The starting design was an 80-residue helical minibinder, modelled with its second and third helices lying against a STAS domain-containing protein.

Target sequence: MKIPILRLGNILLASIQVDLTDQDALEFQSDMLRMVTETDASGVVIDITALDVVDSFLAQTFNDIATMVQLLGAEVVLCGMQPAVAVTLVEMGRQLVGVETALNLDRGMEKINLRLKARQGSAPKEDRDDG

Starting binder sequence: QRRRTREERRALVRRALASSPFRSLSSRKSRIARSLLPIAAETDNPRRRRRLAYNILELVRPEDPAVRRLFAELLRALLR

This is the structural model for those sequences.
Amino acid sequence: MKIPILRLGNILLASIQVDLTDQDALEFQSDMLRMVTETDASGVVIDITALDVVDSFLAQTFNDIATMVQLLGAEVVLCGMQPAVAVTLVEMGRQLVGVETALNLDRGMEKINLRLKARQGSAPKEDRDDG
Amino acid sequence: QRRRTREERRALVRRALASSPFRSLSSRKSRIARSLLPIAAETDNPRRRRRLAYNILELVRPEDPAVRRLFAELLRALLR
């Protein structure tokens, strides 16, 4: 199964609507990394409102995606994490270190835009133009 | 010294990822390096490639001398 990744200006959005097999999660990771590099995205928002359960592999995959997207120079926000999922991640010893979270998609989009505005004064994407 | 082509950079990365010293990395570091080093090799902008290569090295921080040598050689190759 393939998770669509939408381009909203310089922000990539993915909404995960169903449980993912391990292979689906790896495919999503690969697709996200490719899209960030191809579009030179400044931000990524991942909405997991529809996920009732997150297992150890999916949690690892989200953490890896966040780390790698940040290394590629983009901001990342994960939104819509249900309370039960958040508790499960803590109990598993999994924390999304360095990843901003938001209550829902609306707050996630607001947060990613605020983070991008804050970075304009620092100019972290200095090598974007290959022209 | 002449600039390396994208294909030459890909081949160097592919060889490094298949090497014995690379396999000694922790699971997390290996997953990240396997995902991002090919992207660095495909990046034509030398400033972006350089920044990505350094970010990967900073995360991995190899302690094994053989892995450190591998990454030093890889970094030198990607910076060209």

All structures and binding effects described here were computed, and none was measured.

From the binder's second helix, Ile32 and Ser35 rested on the target's Met68, Leu36 on Met68, Leu71 and Leu72, and Ile39 on Thr37. From the third, Leu52 met the target's Leu72, while Asn55 lay against Leu71 and hydrogen-bonded to its backbone. Binder arginines flanked this mostly nonpolar centre. Arg28 hydrogen-bonded to the target's Thr67, Arg31 lay along Gln60 and formed a salt bridge with Asp64, and Arg48 paired with Asp40 and touched Asp127. Each mutant was made from, and compared with, the best design so far, called the incumbent.

The first mutant, L36A/R51M, was predicted to be severely damaging, and no reliable complex emerged. The binder's Leu36 had spanned three hydrophobic target side chains, a reach that alanine's methyl group cannot match, whereas Arg51 had only grazed the target's Asp127. Lost central packing was the likelier cause, although the two changes were not separated.

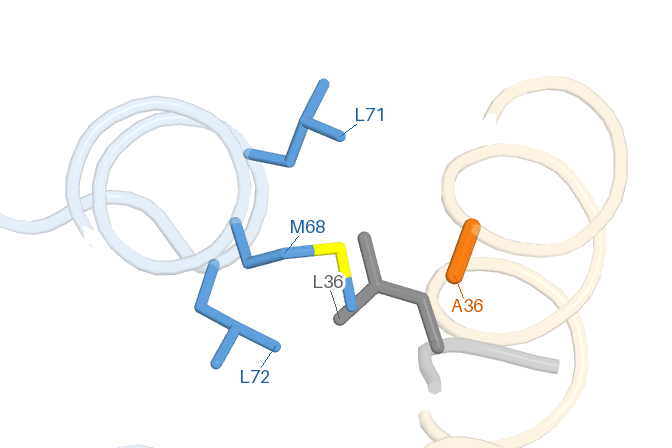
L36A beside the target's Met68, Leu71 and Leu72, with the old side chain in gray, the new one in orange and target residues in blue. These views use one predicted model apiece and draw its polar contacts as dashes; the discussion ignores those that don't recur across predictions.

S24P/S35E/E42D ranked lower than the starting design. Glutamate at binder position 35 leaned on the target's Met68 as serine had, and positions 24 and 42 made no lasting contact with the target in either form. The contacts left the decline unexplained.

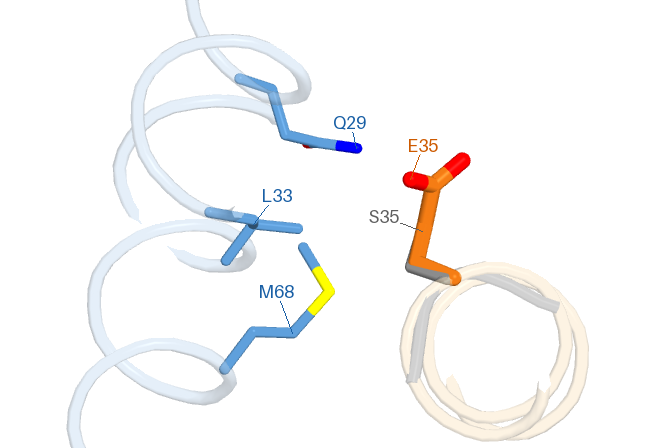
S35E with the target's Gln29, Leu33 and Met68.

R50K/A53G/E73G was superior by the score and became the incumbent. None of these positions, two in the binder's third helix and one in its fourth, engaged the target before or after. The binder's Leu59, however, now reached the target's Thr67 and Leu71. A small adjustment of the helices may have brought it there, but no single change could be credited.

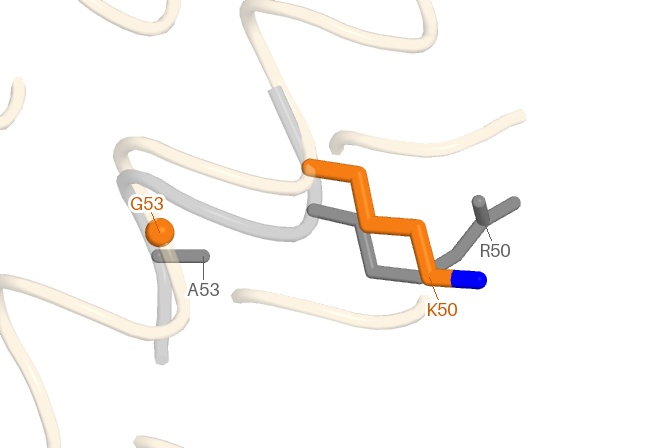
R50K and A53G, with no target residue near enough to be drawn.

R2P/R28A/S35E ranked far lower and yielded no dependable pose. Alanine could not supply the hydrogen bond from the binder's Arg28 to the target's Thr67. Ser35, which in this incumbent hydrogen-bonded to the target's Gln29 besides touching Met68, was also replaced, while Arg2 had lain outside the interface. Two polar contacts were thus put at risk together.

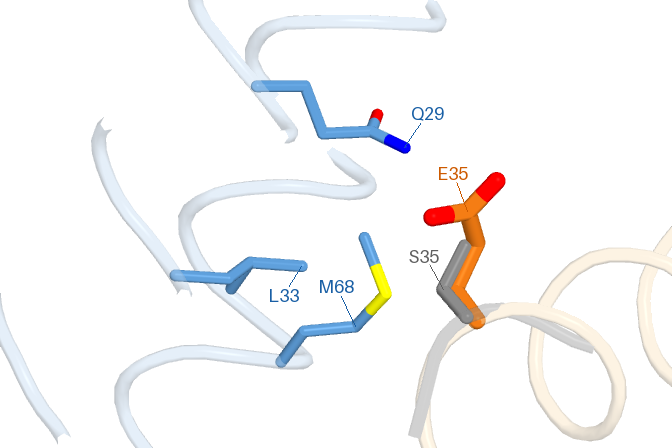
S35E laid onto the earlier design's pose, near the target's Gln29, Leu33 and Met68.

I32D/R48H was likewise predicted to be very damaging, and the binder could not be placed with confidence. Its Ile32 had covered the target's Thr67 and Met68, where aspartate would have to bury a charge. Histidine, shorter than arginine and mostly neutral, was a poor substitute in the salt bridge from Arg48 to the target's Asp40. Either change could have been responsible.

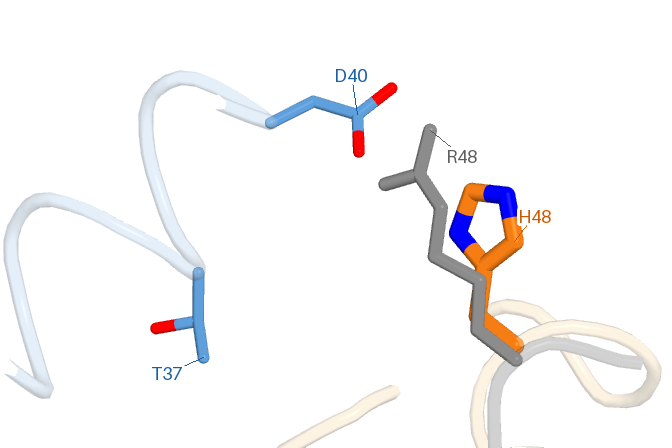
R48H laid onto the earlier design's pose, with the target's Thr37 and Asp40.

S24P/T43M was predicted to be advantageous and was carried forward. In the loop after the binder's second helix, Thr43 had made no steady contact, but the longer, flexible methionine reached the target's Thr37. The binder's Arg48 gained a hydrogen bond to the backbone of that threonine, and Leu52 added a contact with the target's Leu71, while Leu59 lost both of its contacts. Because Pro24 stayed clear of the target, methionine was the more plausible contributor.

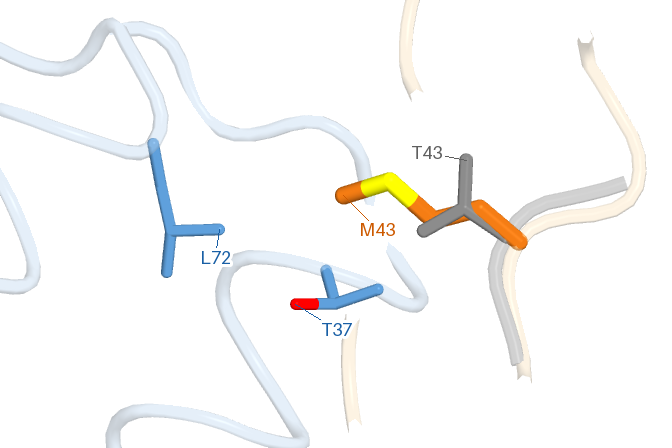
T43M near the target's Thr37 and Leu72, with the old binder laid onto the new pose.

R15E/R28A/S35E was inferior by the score. With alanine at binder position 28, the hydrogen bond to the target's Thr67 disappeared and nothing replaced it. Glu35 kept the contact with the target's Met68, and position 15, in the first helix, remained out of reach. The clearest structural loss was that of Arg28.

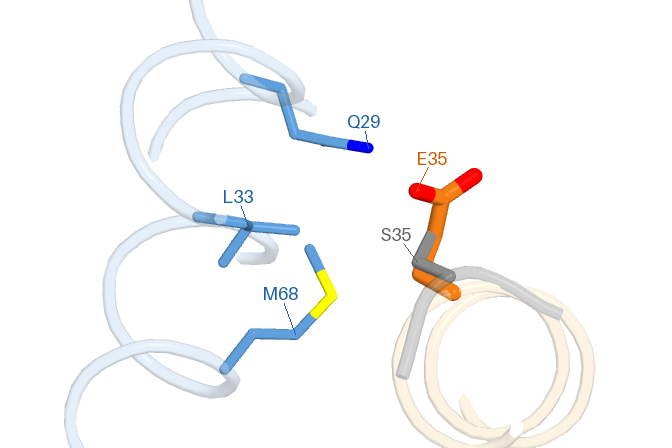
S35E alongside the target's Gln29, Leu33 and Met68.

S26D/S35E was predicted to be tolerated, ranking about level with the incumbent, which was retained. Binder position 26 lay in a loop without steady target contact, and Glu35 again rested on the target's Met68. Glutamate can presumably lay its methylene groups against a methionine while leaving its charge in water. The result suggested that the preceding mutant had suffered from its arginine replacements more than from S35E.

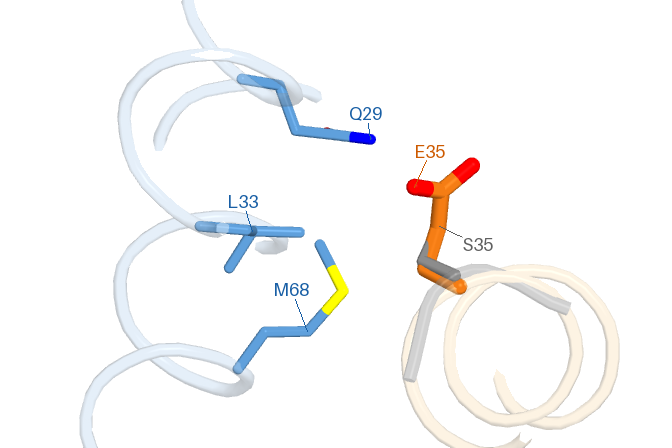
The target's Gln29, Leu33 and Met68 around S35E.

S35E/Y54R/L70Y/L79N ranked higher, and all four changes passed into the new incumbent. The binder's Glu35 preserved the contact with the target's Met68, and Leu59 returned to the target's Leu71. Position 54 in the third helix and positions 70 and 79 in the fourth had no direct part in the interface. Since S35E had already appeared in a neutral mutant, the gain may have come indirectly from the other changes or from the combination.

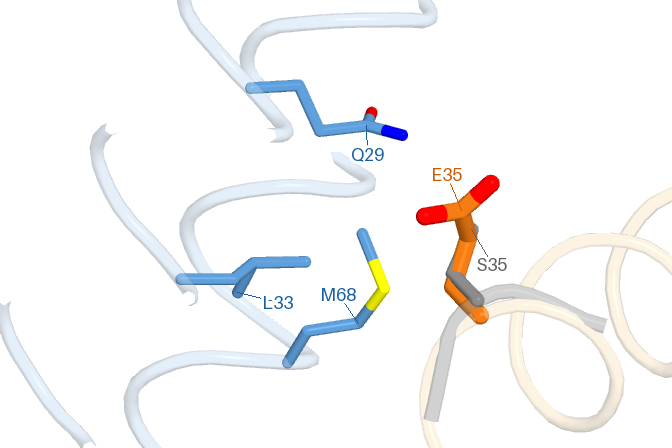
S35E shown with Gln29, Leu33 and Met68 of the target.

E35Q/L52E was far inferior by the score, with no credible binding pose. Glutamine at binder position 35 kept the size of glutamate and only removed its charge. L52E was more drastic, putting a carboxylate where leucine had nestled against the target's Leu71 and Leu72. The cost of stripping water from that charge offered the readier explanation.

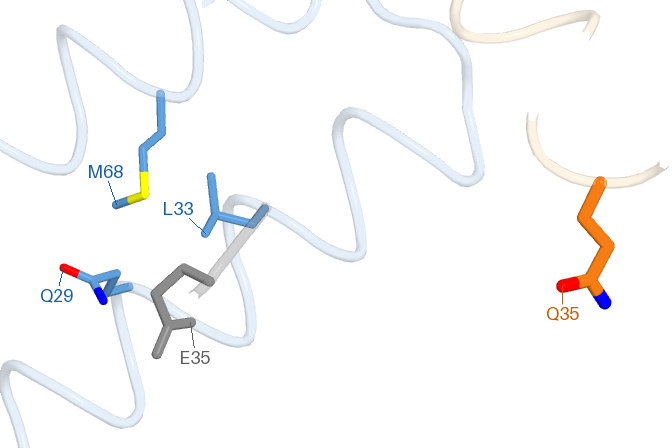
E35Q laid onto the earlier design's pose, beside the target's Gln29, Leu33 and Met68.

E7A/A33L/D44E was predicted to be advantageous and replaced the incumbent. The altered residues, in the binder's first helix, second helix and following loop, made no persistent target contacts. Elsewhere, the binder's Arg51 acquired a hydrogen bond to the backbone of the target's Leu72, and Leu59 again withdrew from Leu71. The benefit appeared to be indirect, and the comings and goings of Leu59 suggested that its contact was dispensable.

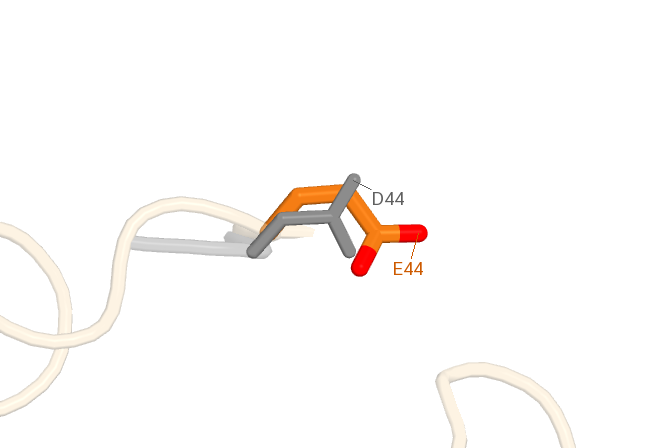
D44E, with no target residue within drawing range.

R28K/L36F/I39Y/R51K ranked far lower, and the binder adopted a different pose. In the incumbent, Arg28 had paired with the target's Asp64 as well as bonding to Thr67, and Arg51 had linked Asp40 to the Leu72 backbone. Lys28 now only brushed the target's Asp127, and Lys51 moved to Leu26 and Glu27. Phe36 kept the target's Met68 and Leu71 but lost Leu72. Tyr39 left Leu33 and Thr37, which isoleucine had covered, for Asp64, Thr67 and Met68. The aromatic rings may have been too bulky for the original fit, and lysine, despite its charge, offers fewer hydrogen bonds than arginine.

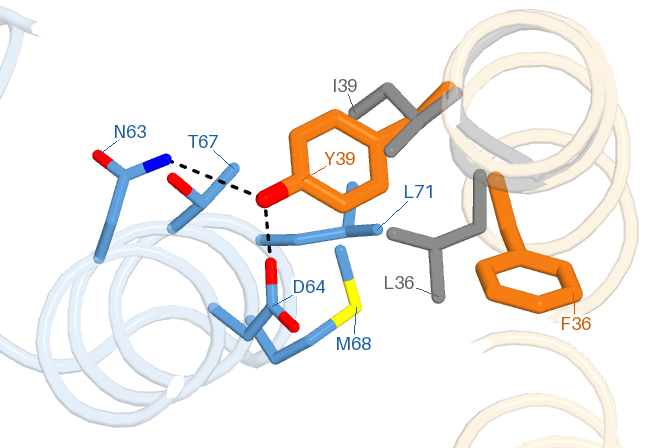
I39Y and L36F with the target's Asn63, Asp64, Thr67, Met68 and Leu71, the old binder laid onto the new pose.

For R28T/M43H, the predicted damage was large, and no trustworthy complex was obtained. Threonine was too short and lacked the charge to reproduce the hold of the binder's Arg28 on the target's Asp64 and Thr67. At the other end of the helix, a more polar, rigid histidine replaced the methionine that had rested on the target's Thr37. Both edges of the interface may have been weakened at once.

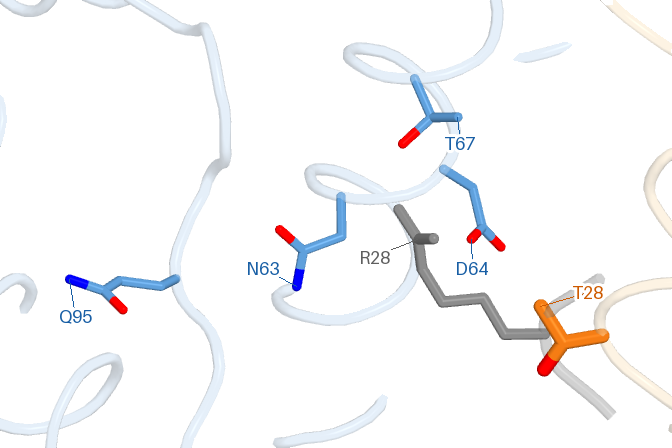
R28T with the target's Asn63, Asp64, Thr67 and Gln95.

I39V/R48M/N55D was markedly inferior by the score, and the binder sat differently on the target. Its Val39 touched the target's Met68 instead of Leu33 and Thr37. Met48, unable to form arginine's bonds to the target's Asp40 and Thr37 backbone, lay against Phe57 and Gln60. Asp55 abandoned the target's Leu71 for Ser30, consistent with the fact that an asparagine amide can donate a hydrogen bond to a backbone carbonyl and a carboxylate cannot. The new contacts evidently did not compensate.

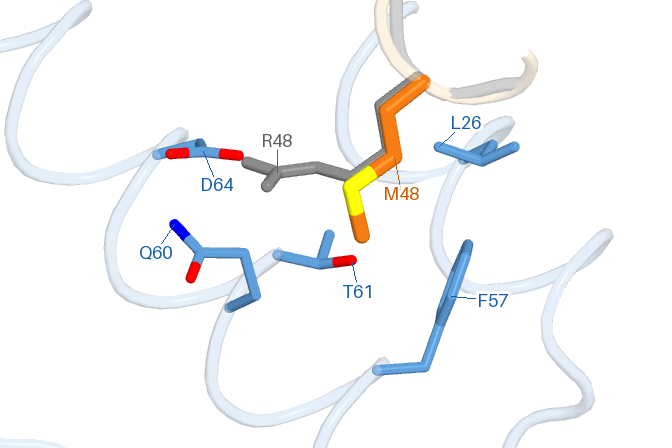
R48M with the target's Leu26, Phe57, Gln60, Thr61 and Asp64, the old binder laid onto the new pose.

R28S/I39A/E44G ranked lower. The binder's Ser28 held neither Asp64 nor Thr67 of the target, and Ala39 lost Leu33 and scarcely reached Thr37. Position 44 remained uninvolved. Although the binder's Arg48 gained a hydrogen bond to the backbone of the target's Val36, this apparently could not offset the shortening of two interface side chains.

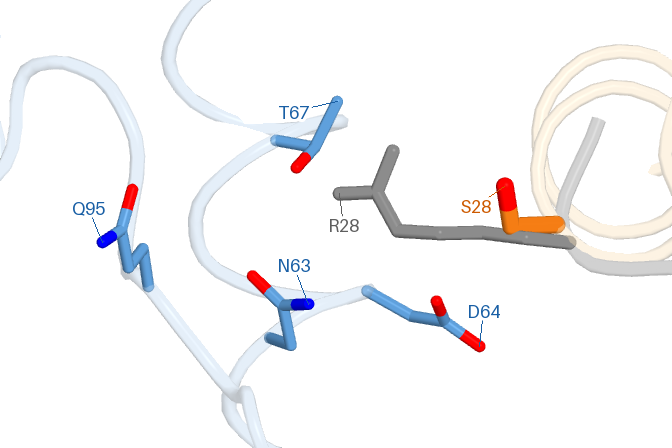
R28S with Asn63, Asp64, Thr67 and Gln95 of the target.

V60L/P62S was predicted to be tolerated, with essentially no change in rank, and was not adopted. Neither binder position, one in the third helix and one in the next loop, had a stable target contact before or after, in keeping with the neutral result.

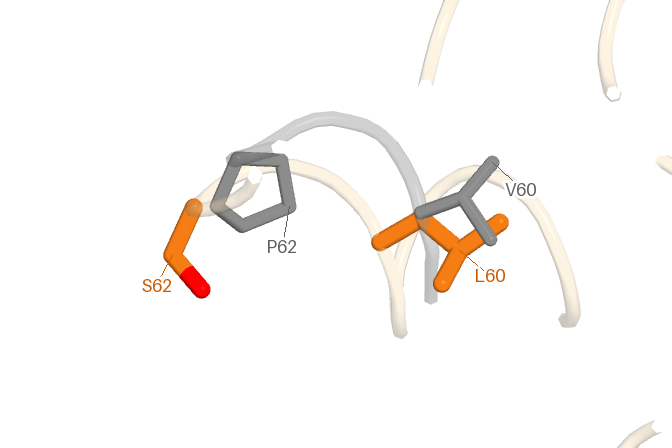
V60L and P62S, with no target residue close enough to appear.

R23A/E35S/M43T was predicted to be strongly damaging. The restored Ser35 of the binder touched the target's Met68 and hydrogen-bonded to Gln29, but Thr43 lost methionine's contact with Thr37. Position 23 made no steady contact in either form. The outcome supported a role for Met43, although one lost contact did not obviously account for so large a fall, and the other two changes may have contributed.

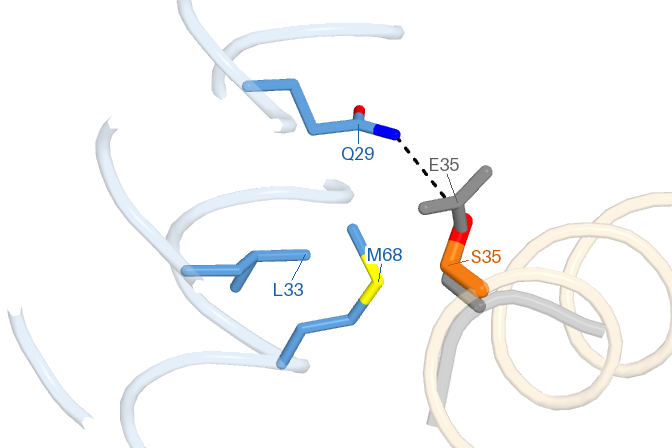
E35S with the target's Gln29, Leu33 and Met68.

The best design overall was therefore the one produced by E7A/A33L/D44E. It ranked far higher than the start, had a confidently predicted interface, and carried E7A/S24P/A33L/S35E/D44E/T43M/R50K/A53G/Y54R/L70Y/E73G/L79N.

Final binder sequence: QRRRTRAERRALVRRALASSPFRPLSSRKSRILRELLPIAAEMENPRRRKRLGRNILELVRPEDPAVRRYFAGLLRALNR

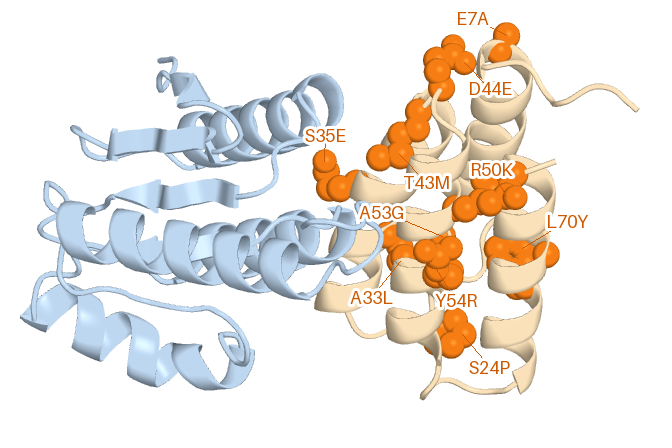
The final complex, with the target in pale blue, the binder in pale orange and side chains that differ from the start as orange spheres.

Because every mutant combined changes, the preferences at individual positions remain inferences. The predictions favored an aliphatic centre, with binder Ile32, Leu36 and Leu52 covering the target's Thr67, Met68, Leu71 and Leu72, extended by Ile39 over Leu33 and Thr37 and by Met43 on Thr37. Around it they favored long, positive hydrogen-bond donors: binder Arg28 and Arg31 toward the target's Asp64, and Arg48 and Arg51 toward Asp40 and nearby backbone, with Asn55 bonding to the Leu71 backbone. Binder position 35, beside the target's Met68, accommodated serine or glutamate, and the best design held glutamate. The changes to avoid, by these predictions, were acids at binder positions 32, 52 and 55, smaller or aromatic residues at 36 and 39, shorter polar residues at 43, and replacement of the arginines at 28, 48 and 51.